# Nanobody substitutions at the surface of a ribonuclease P protein

The target was the ribonuclease P protein component from unclassified Armatimonadota, possibly a single domain of it: MKGPSKRRFDEIYNQGRRFRGDFLTLIVTPGQGLVGIATSKKLGAKPQRNRQKRRIRAMISTQMQPTTQDWVLVVGMKCLRTEYATLRIELTHLIGEANSWVGGSASS

The starting binder was a 116-residue nanobody: QVQLQESGGGLVQAGGSLRLSCVASGRNSNLKYRVWFRQAPGKERKFVAAIVEDLTEYAESVKGRFTISRDNAKNTVHLQMNSLKPEDTAVYYCHSSRFSNGERYWGKGTQVTVSS

The site comprised a target helix carrying Ala85 to Glu97, a strand carrying Arg17 to Arg20, and the adjoining loop at Gly21 and Asp22. All structures and binding outcomes were computed, and nothing was measured. Numbering is sequential along each chain rather than by an antibody scheme, and residues belong to the binder unless assigned to the target. Each variant was built on, and compared with, the running best.

## The helix face and CDR3

The first variant combined Tyr33Phe in CDR1 with Val52Ile and Leu55Ser in CDR2. Between them, the original residues covered target Arg88, Ile89, Thr92 and His93. The result was a predicted loss, with no reliable binding pose. Shortening Leu55 may have uncovered the helix, but no substitution was isolated.

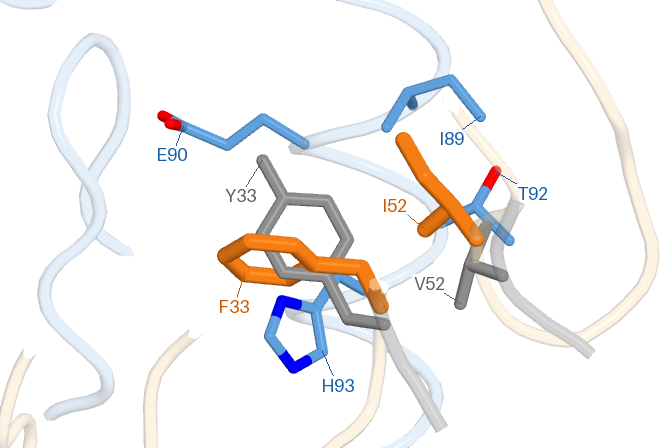
Val52Ile and Tyr33Phe are overlaid on the earlier pose near target Ile89, Thr92 and His93, with old side chains gray, new ones orange and target residues blue. These views use one predicted model apiece and draw its polar contacts as dashes; a bond that most other predictions lack is treated as absent in the text.

Val52Met, Ala59Tyr and Phe99Asn followed. Val52 lay against target Thr92 and His93, while Ala59 had no stable partner. Phe99 rested on target Phe19, Arg20, Gly21, Glu90, His93 and Leu94, with backbone hydrogen bonds to target Arg20 and Glu97. This variant scored far below the start and could not be placed with confidence, leaving the cause unclear.

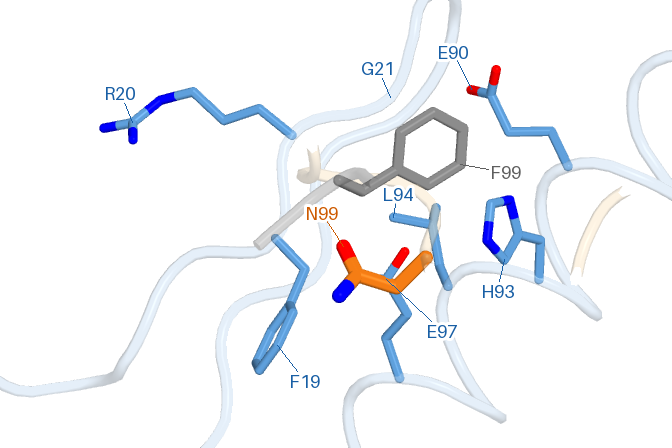
Phe99Asn is overlaid on the earlier pose among target Phe19, Arg20, His93 and Leu94.

Arg104Tyr replaced a CDR3 residue that formed a salt bridge with target Asp22 and a hydrogen bond to the target Arg20 backbone. It was computed to be strongly unfavorable, and the pose became uncertain. Tyrosine lacks the positive charge, which probably helped anchor CDR3 to the target loop.

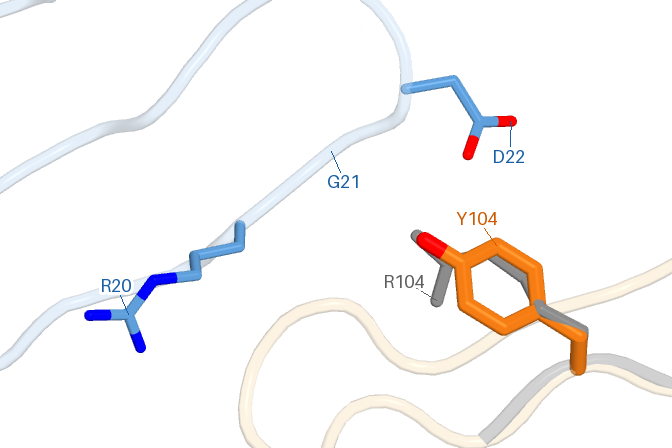
Arg104Tyr is overlaid on the earlier pose beside target Arg20, Gly21 and Asp22.

Ser97Asp, Phe99Tyr and Ser100Asp altered the phenylalanine and two nearby serines. Ser97 made a backbone hydrogen bond to target His93, and Ser100 made one to target Glu97 while touching target Phe19. The predicted effect was strongly negative, and no dependable pose emerged. The added carboxylates may have been repelled by target Glu90 and Glu97.

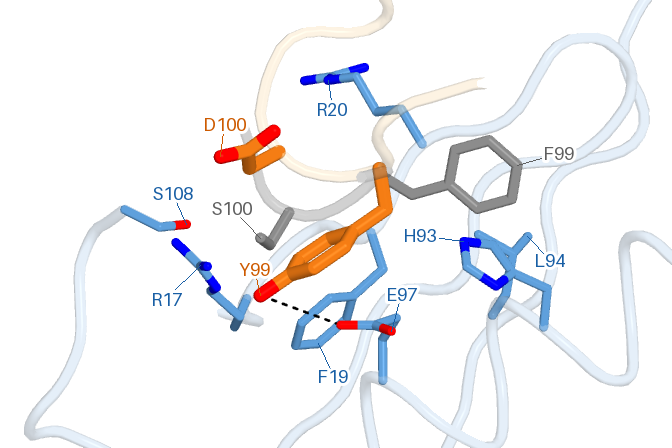
Phe99Tyr and Ser100Asp are shown with target Arg17, Phe19, His93 and Glu97.

Arg98Gly, Phe99Ser and Arg104Trp removed a glancing contact with target Glu97, the ring between strand and helix, and the partner of target Asp22, respectively. A large predicted loss followed, without a credible pose. Losing the Arg104 charge could account for it, although the other substitutions may have contributed.

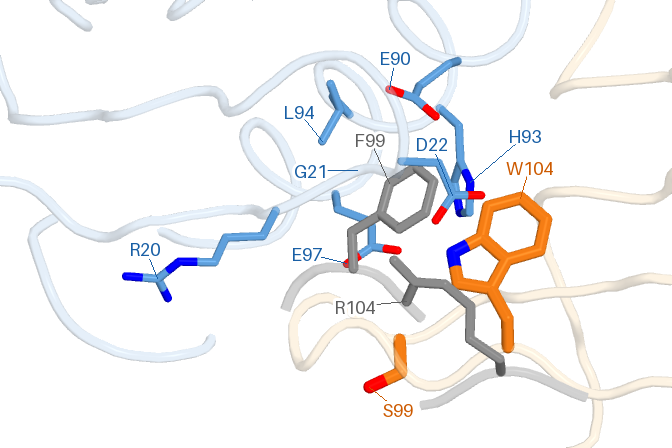
Phe99Ser and Arg104Trp are overlaid on the earlier pose near target Arg20, Asp22 and His93.

## CDR2 and the center of the site

Thr56Ile changed a CDR2 residue with no persistent target contact. It scored above the start and became the running best. Ile56 made no lasting contact either, so the contacts did not explain the improvement.

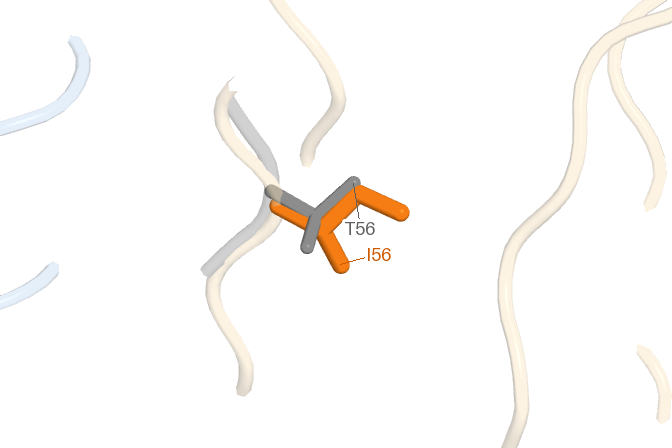
Thr56Ile is shown with no target residue close enough to be drawn.

Val52Ala, Leu55Asp and Ser100Lys were then combined. Val52 and Leu55 together covered target Arg88, Ile89, Thr92 and His93, and Ser100 sat by target Phe19 and Glu97. The combination was computed to be highly unfavorable, and its placement was unresolved. Reduced nonpolar cover of the helix was a plausible cause, as was a long cationic side chain near target Arg17.

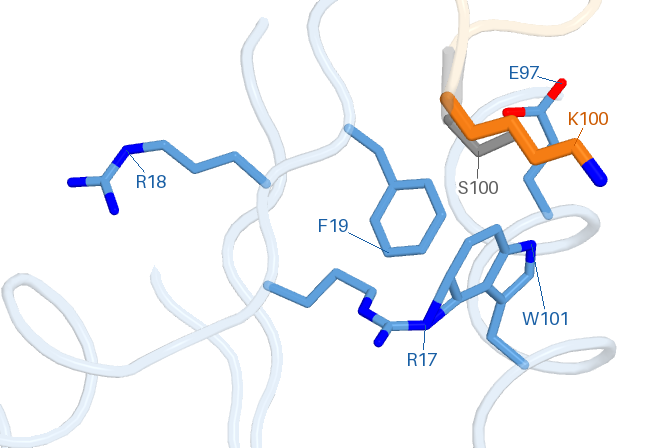
Ser100Lys is shown near target Arg17, Phe19 and Glu97.

The next variant carried Tyr33Leu, Phe99Ala and Asn101Val. Tyr33 touched target Ile89 and His93, Phe99 spanned strand and helix, and Asn101 had no regular partner. The predicted effect was positive, and all three were carried forward. Leu33 touched only target His93. Ala99 kept the target Phe19 contact and the backbone bonds to target Arg20 and Glu97, while Val101 stayed clear. Ser97 gained a further hydrogen bond to target His93. The phenylalanine ring was thus dispensable in this context, perhaps because backbone bonds held the loop, but no substitution could be credited alone.

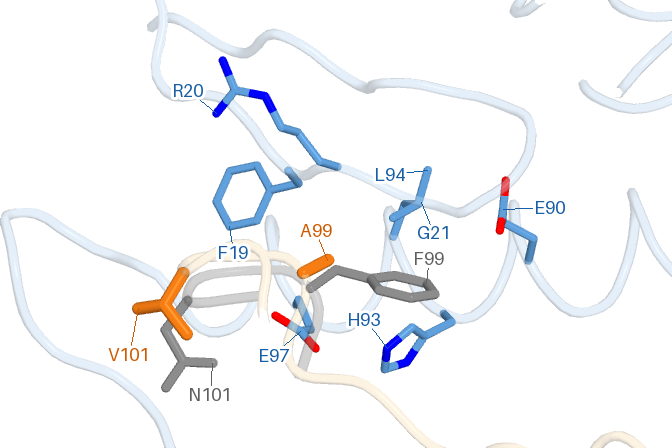
Phe99Ala and Asn101Val are shown with target Phe19, Arg20, His93 and Glu97.

## The strand edge and helix flank

Ser100Pro targeted a residue that now made backbone hydrogen bonds to target Arg17 and Glu97 and lay against target Phe19. It scored far below the running best, with no trustworthy pose. Proline has no amide hydrogen and restricts the backbone, so it probably disrupted this bonding.

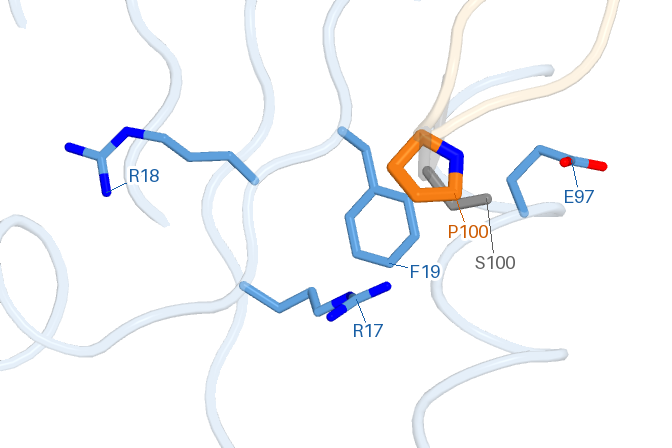
Ser100Pro is shown beside target Arg17, Phe19 and Glu97.

Ala50Ser added a hydroxyl to a CDR2 side chain resting on target Ile89. This brought a large predicted loss and an ill-defined pose. Burying a polar group against isoleucine without a hydrogen-bond partner was a likely penalty.

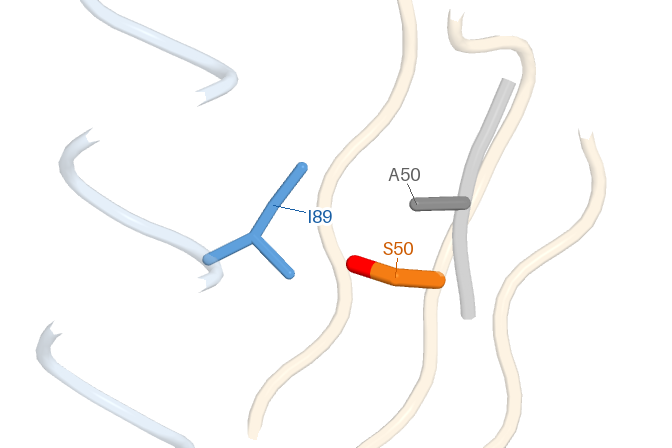
Ala50Ser is shown next to target Ile89.

Lys32Arg exchanged a CDR1 residue that only grazed target Ser108. The predicted effect was essentially neutral, and the substitution was not kept. Arg32 reached target Gly96, but this peripheral contact apparently added little.

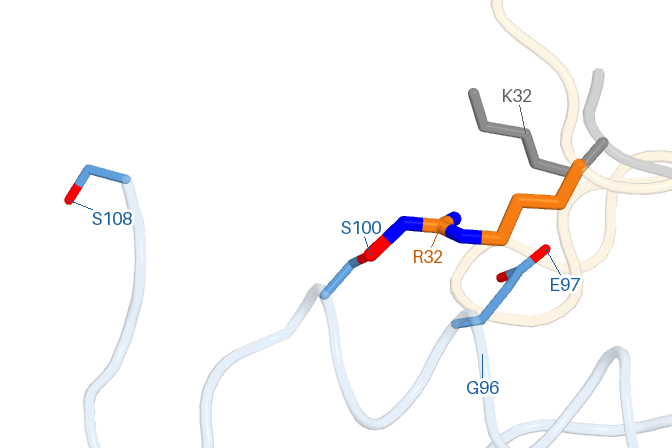
Lys32Arg is shown with target Gly96, Glu97, Ser100 and Ser108.

Leu33Phe, Ala50Phe and Ser100Tyr introduced rings where the old residues touched target His93, Ile89 and Phe19, respectively. The set was computed to be very unfavorable, and the binder could not be positioned reliably. Crowding seemed likely, particularly where alanine and serine had been.

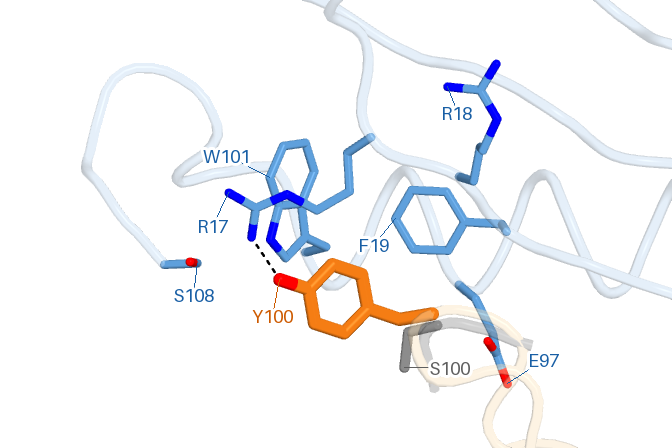
Ser100Tyr is shown near target Arg17, Phe19, Glu97 and Trp101.

Glu57Phe replaced a CDR2 residue that lay on target Ala85 and Ile89 and, in the starting design, had paired with target Arg88. It scored below the running best. Phe57 contacted target Ile89 and Thr92, and Phe47 also reached target Ile89. However, Val52 lost target Ile89, and Leu55 lost both that residue and target Arg88. The ring appeared to displace existing packing while removing a charge suited to the nearby arginine.

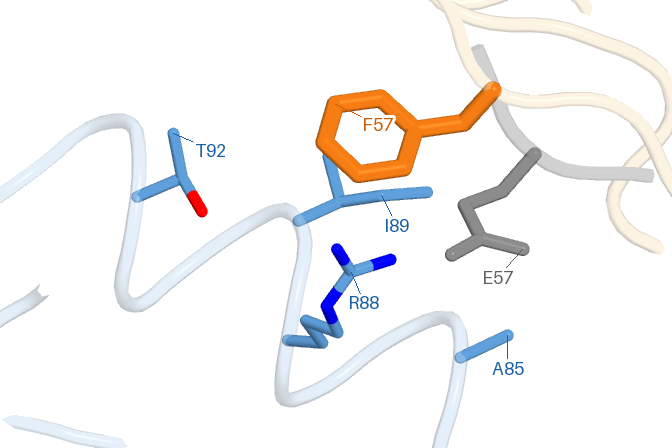
Glu57Phe is shown with target Ala85, Arg88, Ile89 and Thr92.

## Around target His93 and the adjoining loop

Glu53Gly, Asp54Thr and Ser97Tyr were introduced together. Glu53 brushed target Gly96, Asp54 had no consistent contact, and Ser97 hydrogen-bonded to target His93. The variant showed a large predicted gain and became the running best. Gly53 and Thr54 made no stable contacts. Tyr97 kept the backbone bond to target His93, packed against target Gly21, Asp22 and His93, and hydrogen-bonded to target Glu90. Arg104 also regained its bond to the target Arg20 backbone. Bridging of loop and helix by Tyr97 was a plausible explanation, though removing two negative charges may also have helped.

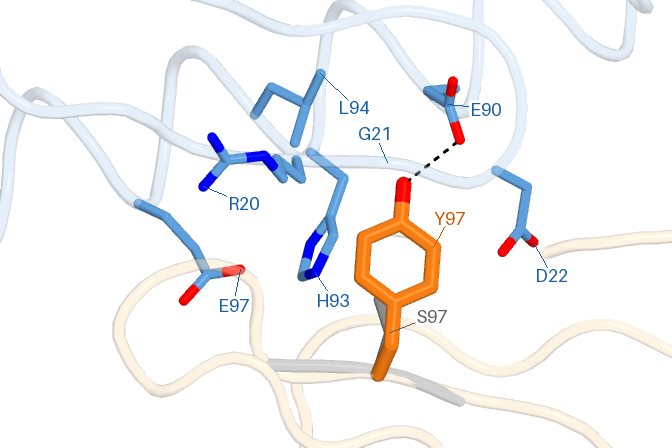
Ser97Tyr is shown among target Gly21, Asp22, Glu90 and His93.

Leu55Val, Glu57Tyr and Ala99His came next. Leu55 covered target Arg88, Ile89 and Thr92, Glu57 was salt-bridged to target Arg88, and Ala99 met target Phe19 and Glu97. The predicted effect was sharply negative, with no convincing pose. Shorter reach at position 55, the lost salt bridge, or competition between His99 and Tyr97 for space could each have contributed.

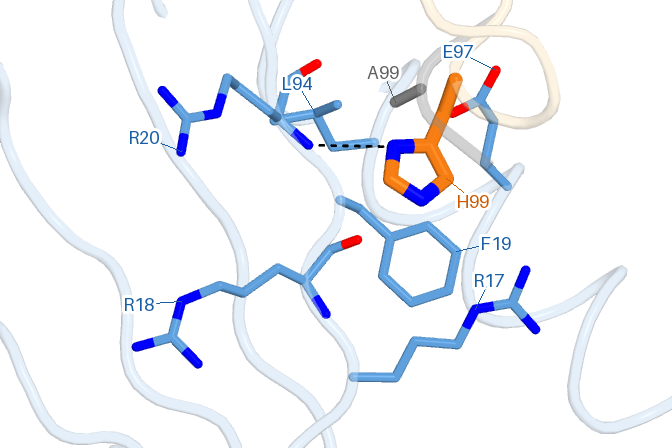
Ala99His is shown near target Phe19, Arg20, Leu94 and Glu97.

Leu33Ile moved the branch point of a side chain that rested on target His93. It scored below the running best. Ile33 added contact with target Ile89, and Ala99 gained packing and a backbone bond with target Arg20. Meanwhile, Tyr97 lost its backbone bond to target His93, and Arg104 lost its bond to the target Arg20 backbone. The β-branched side chain may have shifted CDR3 enough to outweigh the new contacts.

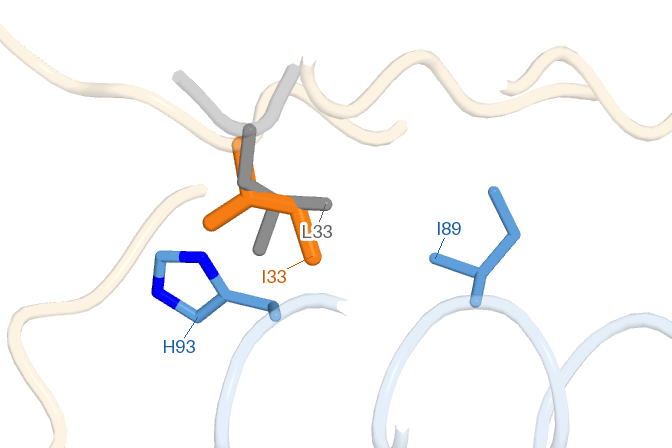
Leu33Ile is shown beside target Ile89 and His93.

## The complete interface

The best design overall carried Tyr33Leu, Glu53Gly, Asp54Thr, Thr56Ile, Ser97Tyr, Phe99Ala and Asn101Val. It scored far above the start, with a confidently predicted interface.

Its sequence was: QVQLQESGGGLVQAGGSLRLSCVASGRNSNLKLRVWFRQAPGKERKFVAAIVGTLIEYAESVKGRFTISRDNAKNTVHLQMNSLKPEDTAVYYCHSYRASVGERYWGKGTQVTVSS

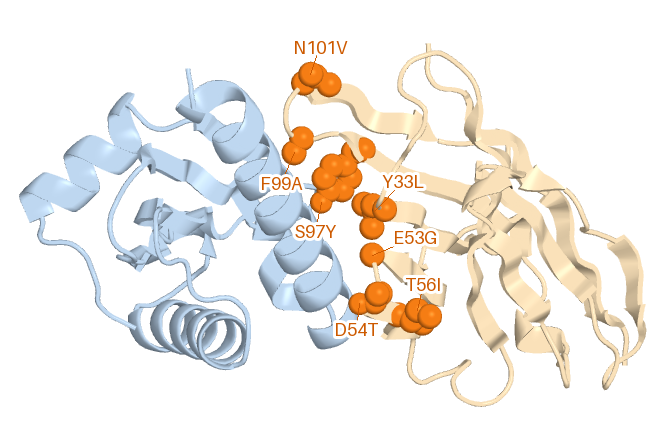
The whole final complex is shown with the target pale blue, the binder pale orange and side chains that differ from the start as orange spheres.

On the target helix, the predictions favored closely fitted nonpolar side chains: Ala50 on target Ile89, Val52 and Leu55 over target Ile89 and Thr92, and Leu33 on target His93. Charge complementarity flanked this patch, with Glu57 facing target Arg88 and Arg104 facing target Asp22, which also hydrogen-bonded to His95. In CDR3, the preferred arrangement placed Tyr97 between loop and helix, with its polar group able to reach target Glu90. The small Ala99 and Ser100 lay against target Phe19 and made backbone bonds to target Glu97.

The predictions argued most directly against serine at position 50, proline at 100, isoleucine at 33, and aromatic replacements for Glu57 or Arg104. Acidic residues at 97 and 100, bulk at 50 and 100, and shorter side chains at 52 and 55 were disfavored only in combinations, so those cautions were less certain.